Researcher: The target is a Mov34/MPN/PAD-1 family protein from Gammaproteobacteria, or possibly one domain of it: MDAITPENLKTMFEHGVRQYPQECCGMLFSNGGVHQATNIQQQLHEQNPEVYERGADMGYAFSISDIKLLANSFETPNPAVVIYHSHPDVGAYFSEEDKSKALFCGEPVYPVSYLVLDIRKGAPFGAKLFHFFDSDFHCTETFDEEGRRVNQLRTMST

The starting minibinder is: MEEYLIEAIEEFLREVEDLLREYASEIESSGVTREIVERMIDDLDFLYEVFLRKYRIVERAARR

This is the structural model for those sequences.
Amino acid sequence: MDAITPENLKTMFEHGVRQYPQECCGMLFSNGGVHQATNIQQQLHEQNPEVYERGADMGYAFSISDIKLLANSFETPNPAVVIYHSHPDVGAYFSEEDKSKALFCGEPVYPVSYLVLDIRKGAPFGAKLFHFFDSDFHCTETFDEEGRRVNQLRTMST
Amino acid sequence: MEEYLIEAIEEFLREVEDLLREYASEIESSGVTREIVERMIDDLDFLYEVFLRKYRIVERAARR
Repeated sequence: MDAITPENLKTMFEHGVRQYPQECCGMLFSNGGVHQATNIQQQLHEQNPEVYERGADMGYAFSISDIKLLANSFETPNPAVVIYHSHPDVGAYFSEEDKSKALFCGEPVYPVSYLVLDIRKGAPFGAKLFHFFDSDFHCTETFDEEGRRVNQLRTMST
Repeated sequence: MEEYLIEAIEEFLREVEDLLREYASEIESSGVTREIVERMIDDLDFLYEVFLRKYRIVERAARR
């Protein structure tokens, strides 16, 4: 993912540190721009805990205005290419909960990759990028705490 | 496939409820205005388009 740079990954890490111990969320556009969204998961949980069983320490949700920004971007020359969120104190993995939000009926809801930020004890520990192919999400890139790419899986094209 | 369609409908209805709660709070603090109502309608139209996209996914899956 060429759009992820050490500079914008640092911006995303700083967002995750500010929100720790809650999850942060946002999106990265093809030009490298970062949108730092407001995680509304805690509000949803407090309003309706039977439907939204997780608080913002264990989940994230975009506002409708941020979902509109995301969806409308795909019709522009600067589309969203990554949705990011942070995992406080649990490591960068793509959980079943994360997959359930990203898929509907086995298909991706958005044409994006997912970047999971590893934030531990209020500090960045790295990130992993997940991409959908072969009917599941796979880790395709790994980044260190300074935002440098330390591993990259080449995905099949065509 | 009926269960995925029901899921899409339930998600849409939950999203509409969440939308109405957000606007209820805004109206309570600011009063009702044409601008607020127009935004509500715009947001509802958007949620319906999201539902229609999920409906199309269910239709494609049923053809497999």

Modeller: All structures and effects on binding discussed here are computed predictions, not measurements.

Researcher: What happens when the binder takes L19V and L47M together?

Modeller: Leu19 on the binder's first helix and Leu47 on its second both rest against the target's Ile64. The predicted effect is strongly negative, and the variant has no reliable placement on the target. Shortening one leucine and making the other more flexible may spoil their fit around Ile64, though either change could be responsible. The starting design remains the reference.

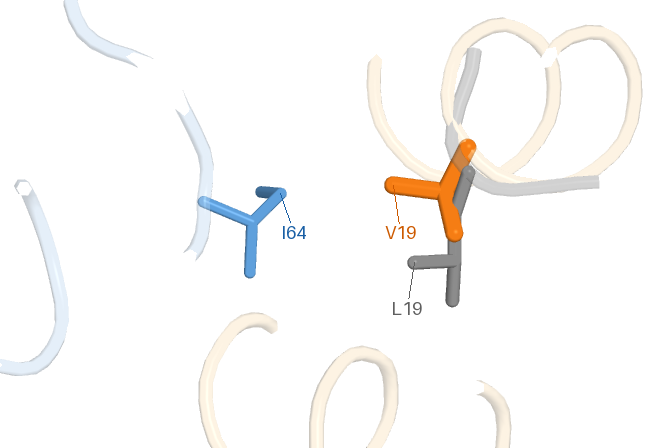
L19V beside the target's Ile64, with the old side chain gray, the new one orange and target residues blue. Each close-up shows one of several predicted models, with close polar atoms joined by dashes; the text goes by what most predictions agree on, which may be fewer bonds.

Researcher: What about S25K?

Modeller: Ser25, on the first helix, has no lasting contact with the target. The calculation is essentially indifferent, so the change is not kept. Lys25 only grazes the target's Gln47, and the binder's Glu22 gains a hydrogen bond to that glutamine, apparently to little benefit.

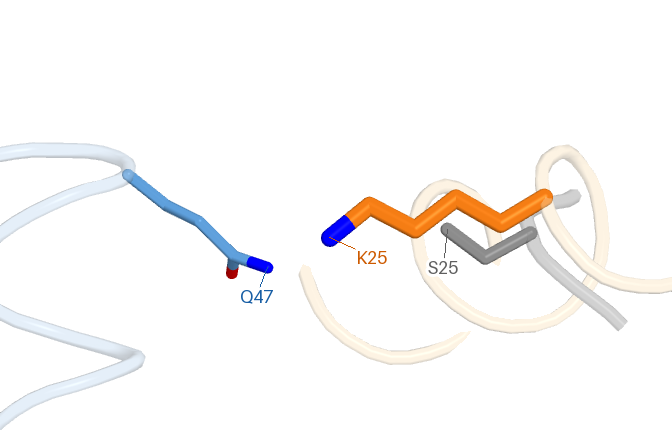
S25K with the target's Gln47.

Researcher: And A8V with R64W?

Modeller: Ala8 lies against Phe104 in a target loop, while the binder's Arg64, at the chain's end, makes no consistent contact. The pair is computed to be unfavorable. Val8 still meets Phe104 and Trp64 finds no partner, but the binder's Tyr4 loses the target's Cys105, and its Glu7 loses Phe104. The branched valine may push this end of the helix away.

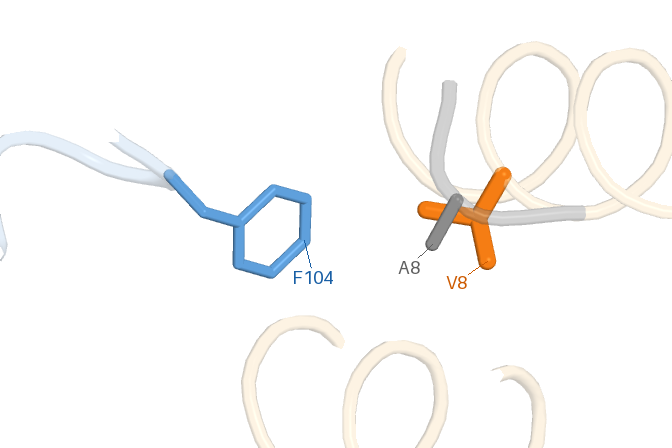
A8V with the target's Phe104.

Researcher: How does K54F fare?

Modeller: Lys54, on the second helix, also leans on the target's Phe104. The change is predicted to impair binding severely, leaving no dependable docking arrangement. Two aromatic rings can pair well, but this spot may suit a slender, flexible chain better.

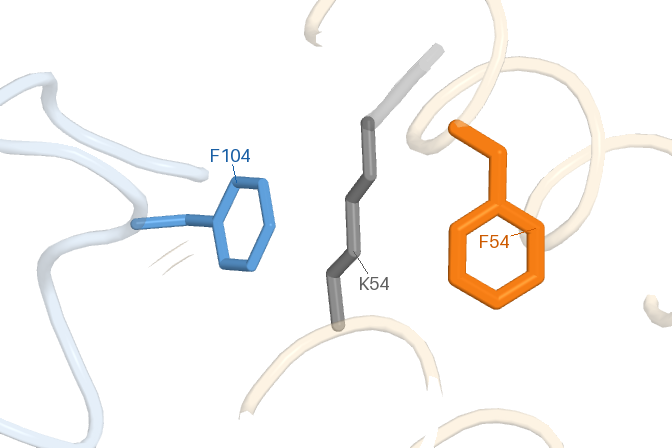
K54F, overlaid on the earlier design's pose, with the target's Phe104.

Researcher: Suppose A8V is paired with D42E.

Modeller: Ala8 contacts the target's Phe104, and Asp42 on the second helix just brushes the target's Lys68. The calculation disfavors this variant. Both new residues keep those contacts, but the binder loses Glu7's contact with Phe104 and Arg60's salt bridge to the target's Glu107. Both A8V variants displace Glu7, which suggests crowding by valine, although neither isolates it.

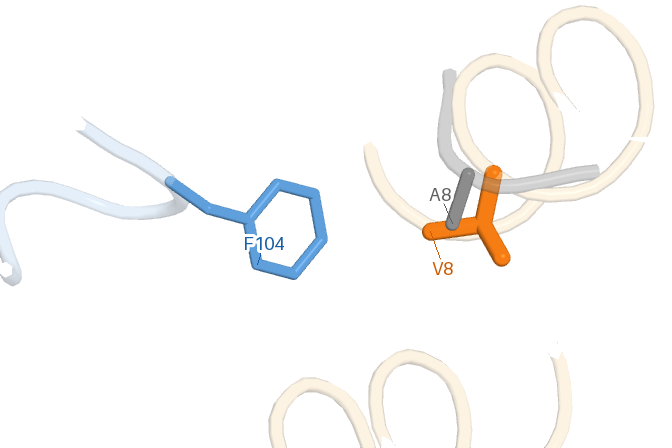
A8V and the target's Phe104, in the variant also carrying D42E.

Researcher: What do I57L and A61P do?

Modeller: Both are on the second helix, where Ile57 sits against the target's Phe104 and Ala61 lightly touches Cys105. Together they are computed to be highly unfavorable, and the complex cannot be modelled with confidence. Proline lacks the backbone hydrogen-bond donor a helix needs, making it a plausible cause, but leucine's different shape could also matter.

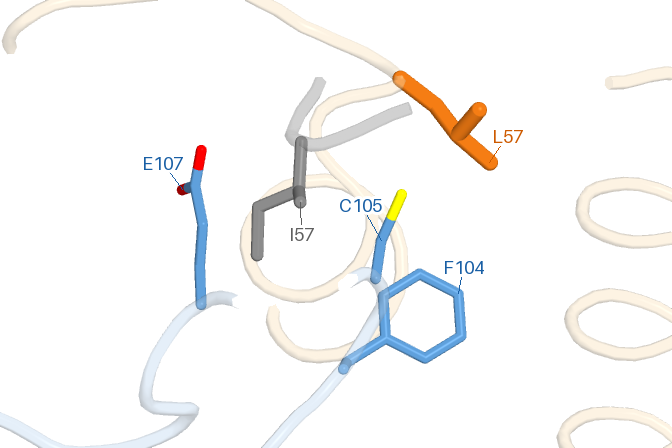
I57L, overlaid on the earlier design's pose, with the target's Phe104, Cys105 and Glu107.

Researcher: What about K54E?

Modeller: This replaces the lysine lying against the target's Phe104 with a shorter, acidic residue. The predicted effect is sharply negative, with no trustworthy bound arrangement. Since phenylalanine also fares poorly, lysine's combination of a flexible hydrocarbon stem and a positive tip may be what suits this loop.

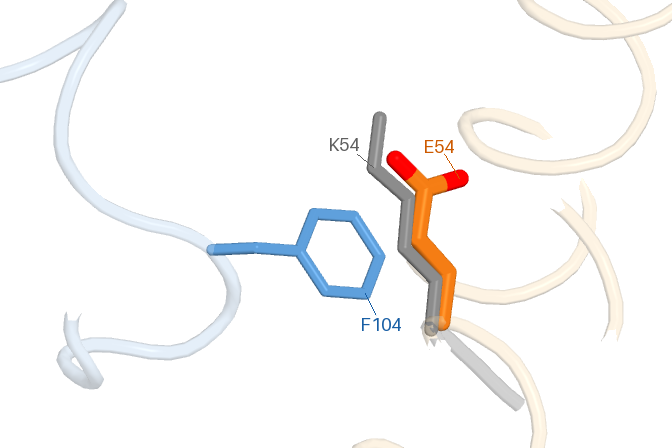
K54E with the target's Phe104.

Researcher: And E7A?

Modeller: Glu7 reaches from the first helix to the target's Phe104. The change is predicted to impair binding. Ala7 makes no sustained contact, probably because it is too short. Even a charged residue can cover an aromatic ring with the carbon part of its side chain.

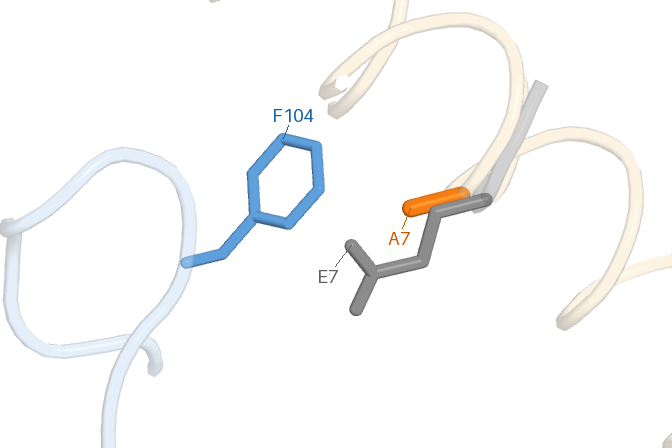
E7A with the target's Phe104.

Researcher: How does R14N compare?

Modeller: Arg14, on the first helix, lies against Val51 in another target loop. The calculation favors this change, and the variant becomes the reference. Asn14 retains the Val51 contact, while the binder's Ile57 gains one with the target's Cys105. A smaller, neutral residue may let the binder settle better, though the contacts offer no firm explanation.

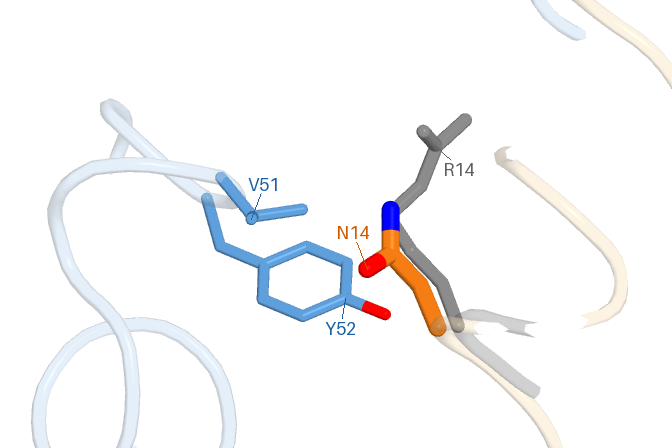
R14N with the target's Val51 and Tyr52.

Researcher: What does Y4R do on that reference?

Modeller: Tyr4, near the start of the first helix, rests on the target's Cys105. The predicted effect is negative. Arg4 still reaches Cys105, but the binder's Glu7 parts from Phe104. The flat tyrosine ring may hold this end in place better than a flexible, charged chain.

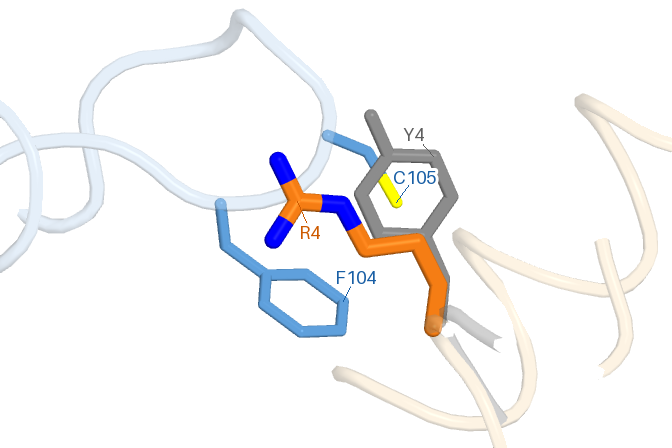
Y4R with the target's Phe104 and Cys105.

Researcher: And D45K?

Modeller: Asp45, on the second helix, has no regular partner on the target. Predicted binding is about unchanged, and the reference stands. Lys45 finds no partner either, which probably explains why reversing the charge matters so little.

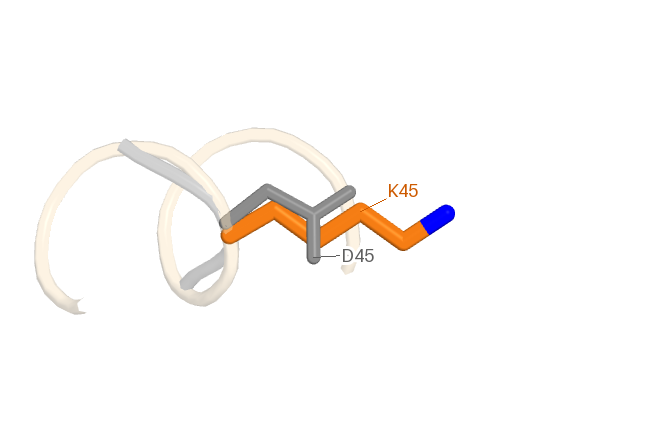
D45K, with no target residue near enough to be drawn.

Researcher: What if S25K is combined with A61K?

Modeller: Ser25 has no persistent target contact, and Ala61 only skims the target's Cys105. The pair is predicted to improve binding, and both changes enter the reference. Lys25 hydrogen-bonds to the target's Gln47, while Lys61 lies along Cys105 and Glu107 and forms a salt bridge with the latter. The binder's Arg53 gains a hydrogen bond to the backbone of the target's Val109, and Ile57 leaves Cys105. Since S25K alone is neutral on the starting design, the new charge pair is the likelier source of the gain.

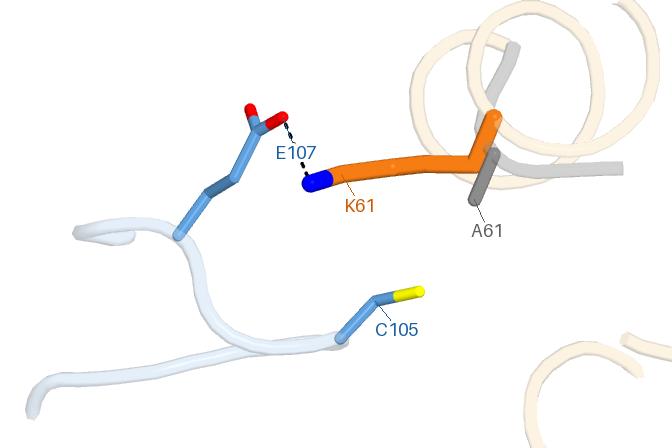
A61K with the target's Cys105 and Glu107.

Researcher: How about K54Y?

Modeller: Lys54 still sits against the target's Phe104. Tyrosine here is computed to be unfavorable. It contacts both Phe104 and Val109. Within the binder, Ile57 regains the target's Cys105, and Glu22 replaces Lys25 as the hydrogen-bond partner of Gln47. These contacts don't explain the decline, but every replacement tried at position 54 removes a flexible, positive side chain, which may be what counts.

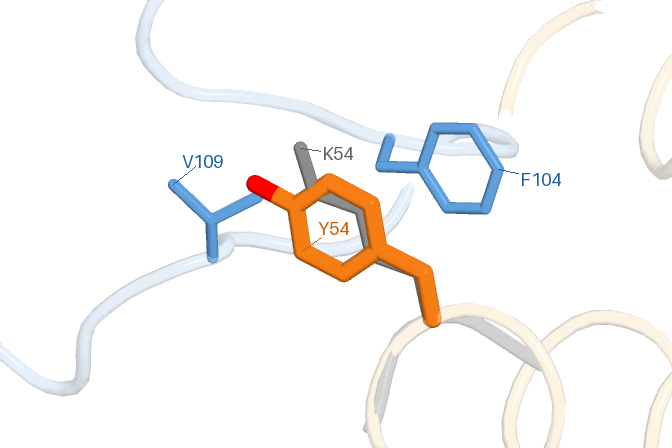
K54Y with the target's Phe104 and Val109.

Researcher: And K61E?

Modeller: Lys61 touches the target's Cys105 and forms the salt bridge with Glu107. The change is disfavored by the calculation. Glu61 puts a negative charge close to Glu107, and the binder's Arg53 loses its bond to the Val109 backbone, although Ile57 returns to Cys105. Attraction has probably become repulsion, supporting a positive residue here.

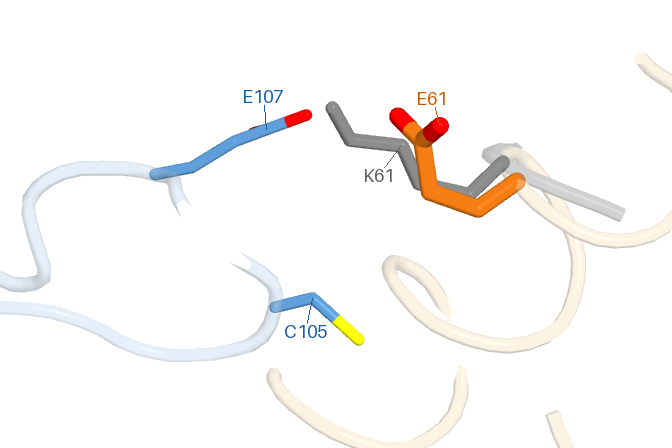
K61E with the target's Cys105 and Glu107.

Researcher: What happens with D18F?

Modeller: Asp18, on the first helix, contacts the target's Leu44 and Tyr52 and hydrogen-bonds to that tyrosine. The predicted effect is positive, making this the new reference. Phe18 gives up Tyr52 but spreads across Ile40 and the helical residues Gln43, Leu44 and Gln47. The binder's Glu22 takes over the Gln47 hydrogen bond from Lys25, and Arg53 loses its bond to the Val109 backbone. Burying a ring against this partly hydrophobic patch seems to outweigh the lost polar contacts.

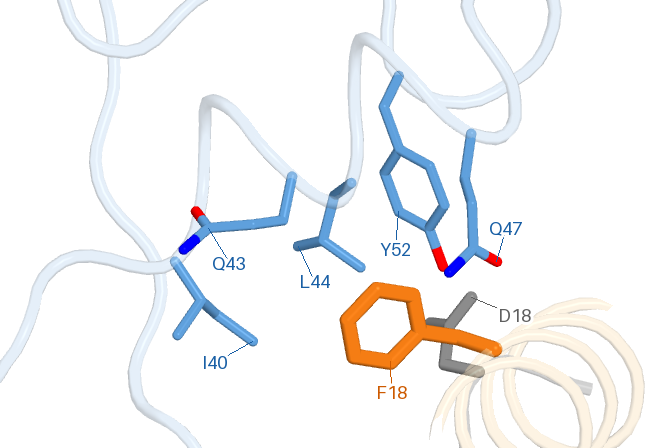
D18F with the target's Ile40, Gln43, Leu44, Gln47 and Tyr52.

Researcher: And E15H?

Modeller: Glu15, on the first helix, makes only glancing contact with the target's Tyr52. The change is computed to be unfavorable and is not kept. His15 is just as marginal, while the binder's Phe46 loses contact with the target's Ile64. A small shift between the proteins is possible, but the local contacts reveal no cause.

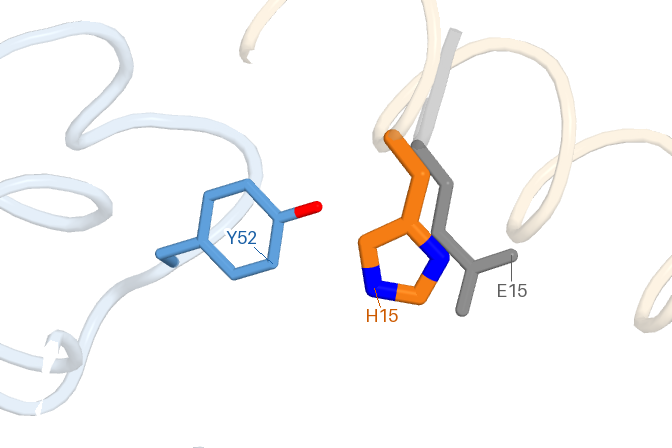
E15H with the target's Tyr52.

Researcher: Which design is best overall?

Modeller: The one carrying R14N, D18F, S25K and A61K. It is predicted to bind far better than the start, with a confidently modelled interface. Its sequence is: MEEYLIEAIEEFLNEVEFLLREYAKEIESSGVTREIVERMIDDLDFLYEVFLRKYRIVERKARR

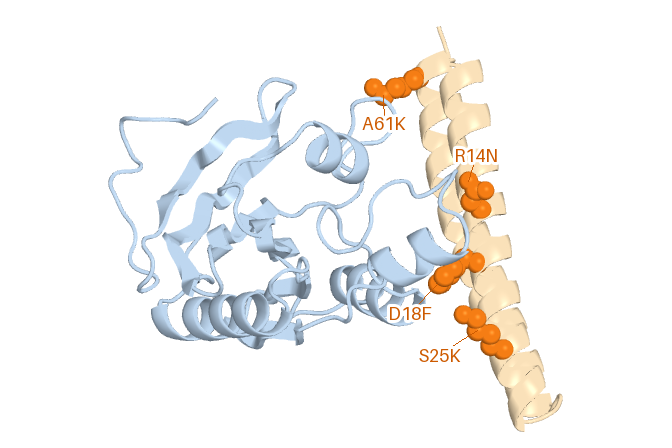
The final complex, with the target pale blue, the binder pale orange and side chains that differ from the start as orange spheres.

Researcher: What does this target want from a binder?

Modeller: Along the target's helices, the predictions favor hydrophobic coverage. The binder's Phe18 covers the patch around Leu44, Leu19 and Leu47 meet Ile64, and Phe46 spans Ile64, Ile67, Lys68 and Ala71. Polar contacts border these, from the binder's Asp43 to Lys68 and from Glu22 to Gln47, although Asp43, Phe46 and Glu22 are never varied. Beside the target's Val51, asparagine is preferred to arginine at position 14.

The target's Phe104 loop appears to need a close fit from the binder's Tyr4, Glu7, Ala8, Lys54, Ile57 and Val58, with the positive Arg60 and Lys61 facing Glu107. The predictions argue against aromatic or acidic residues at binder position 54, an acid at 61, alanine at 7, arginine at 4 and histidine at 15. Valine at 8, proline at 61 and substitutions at 19, 47 and 57 also warrant caution, though they appear only in paired changes.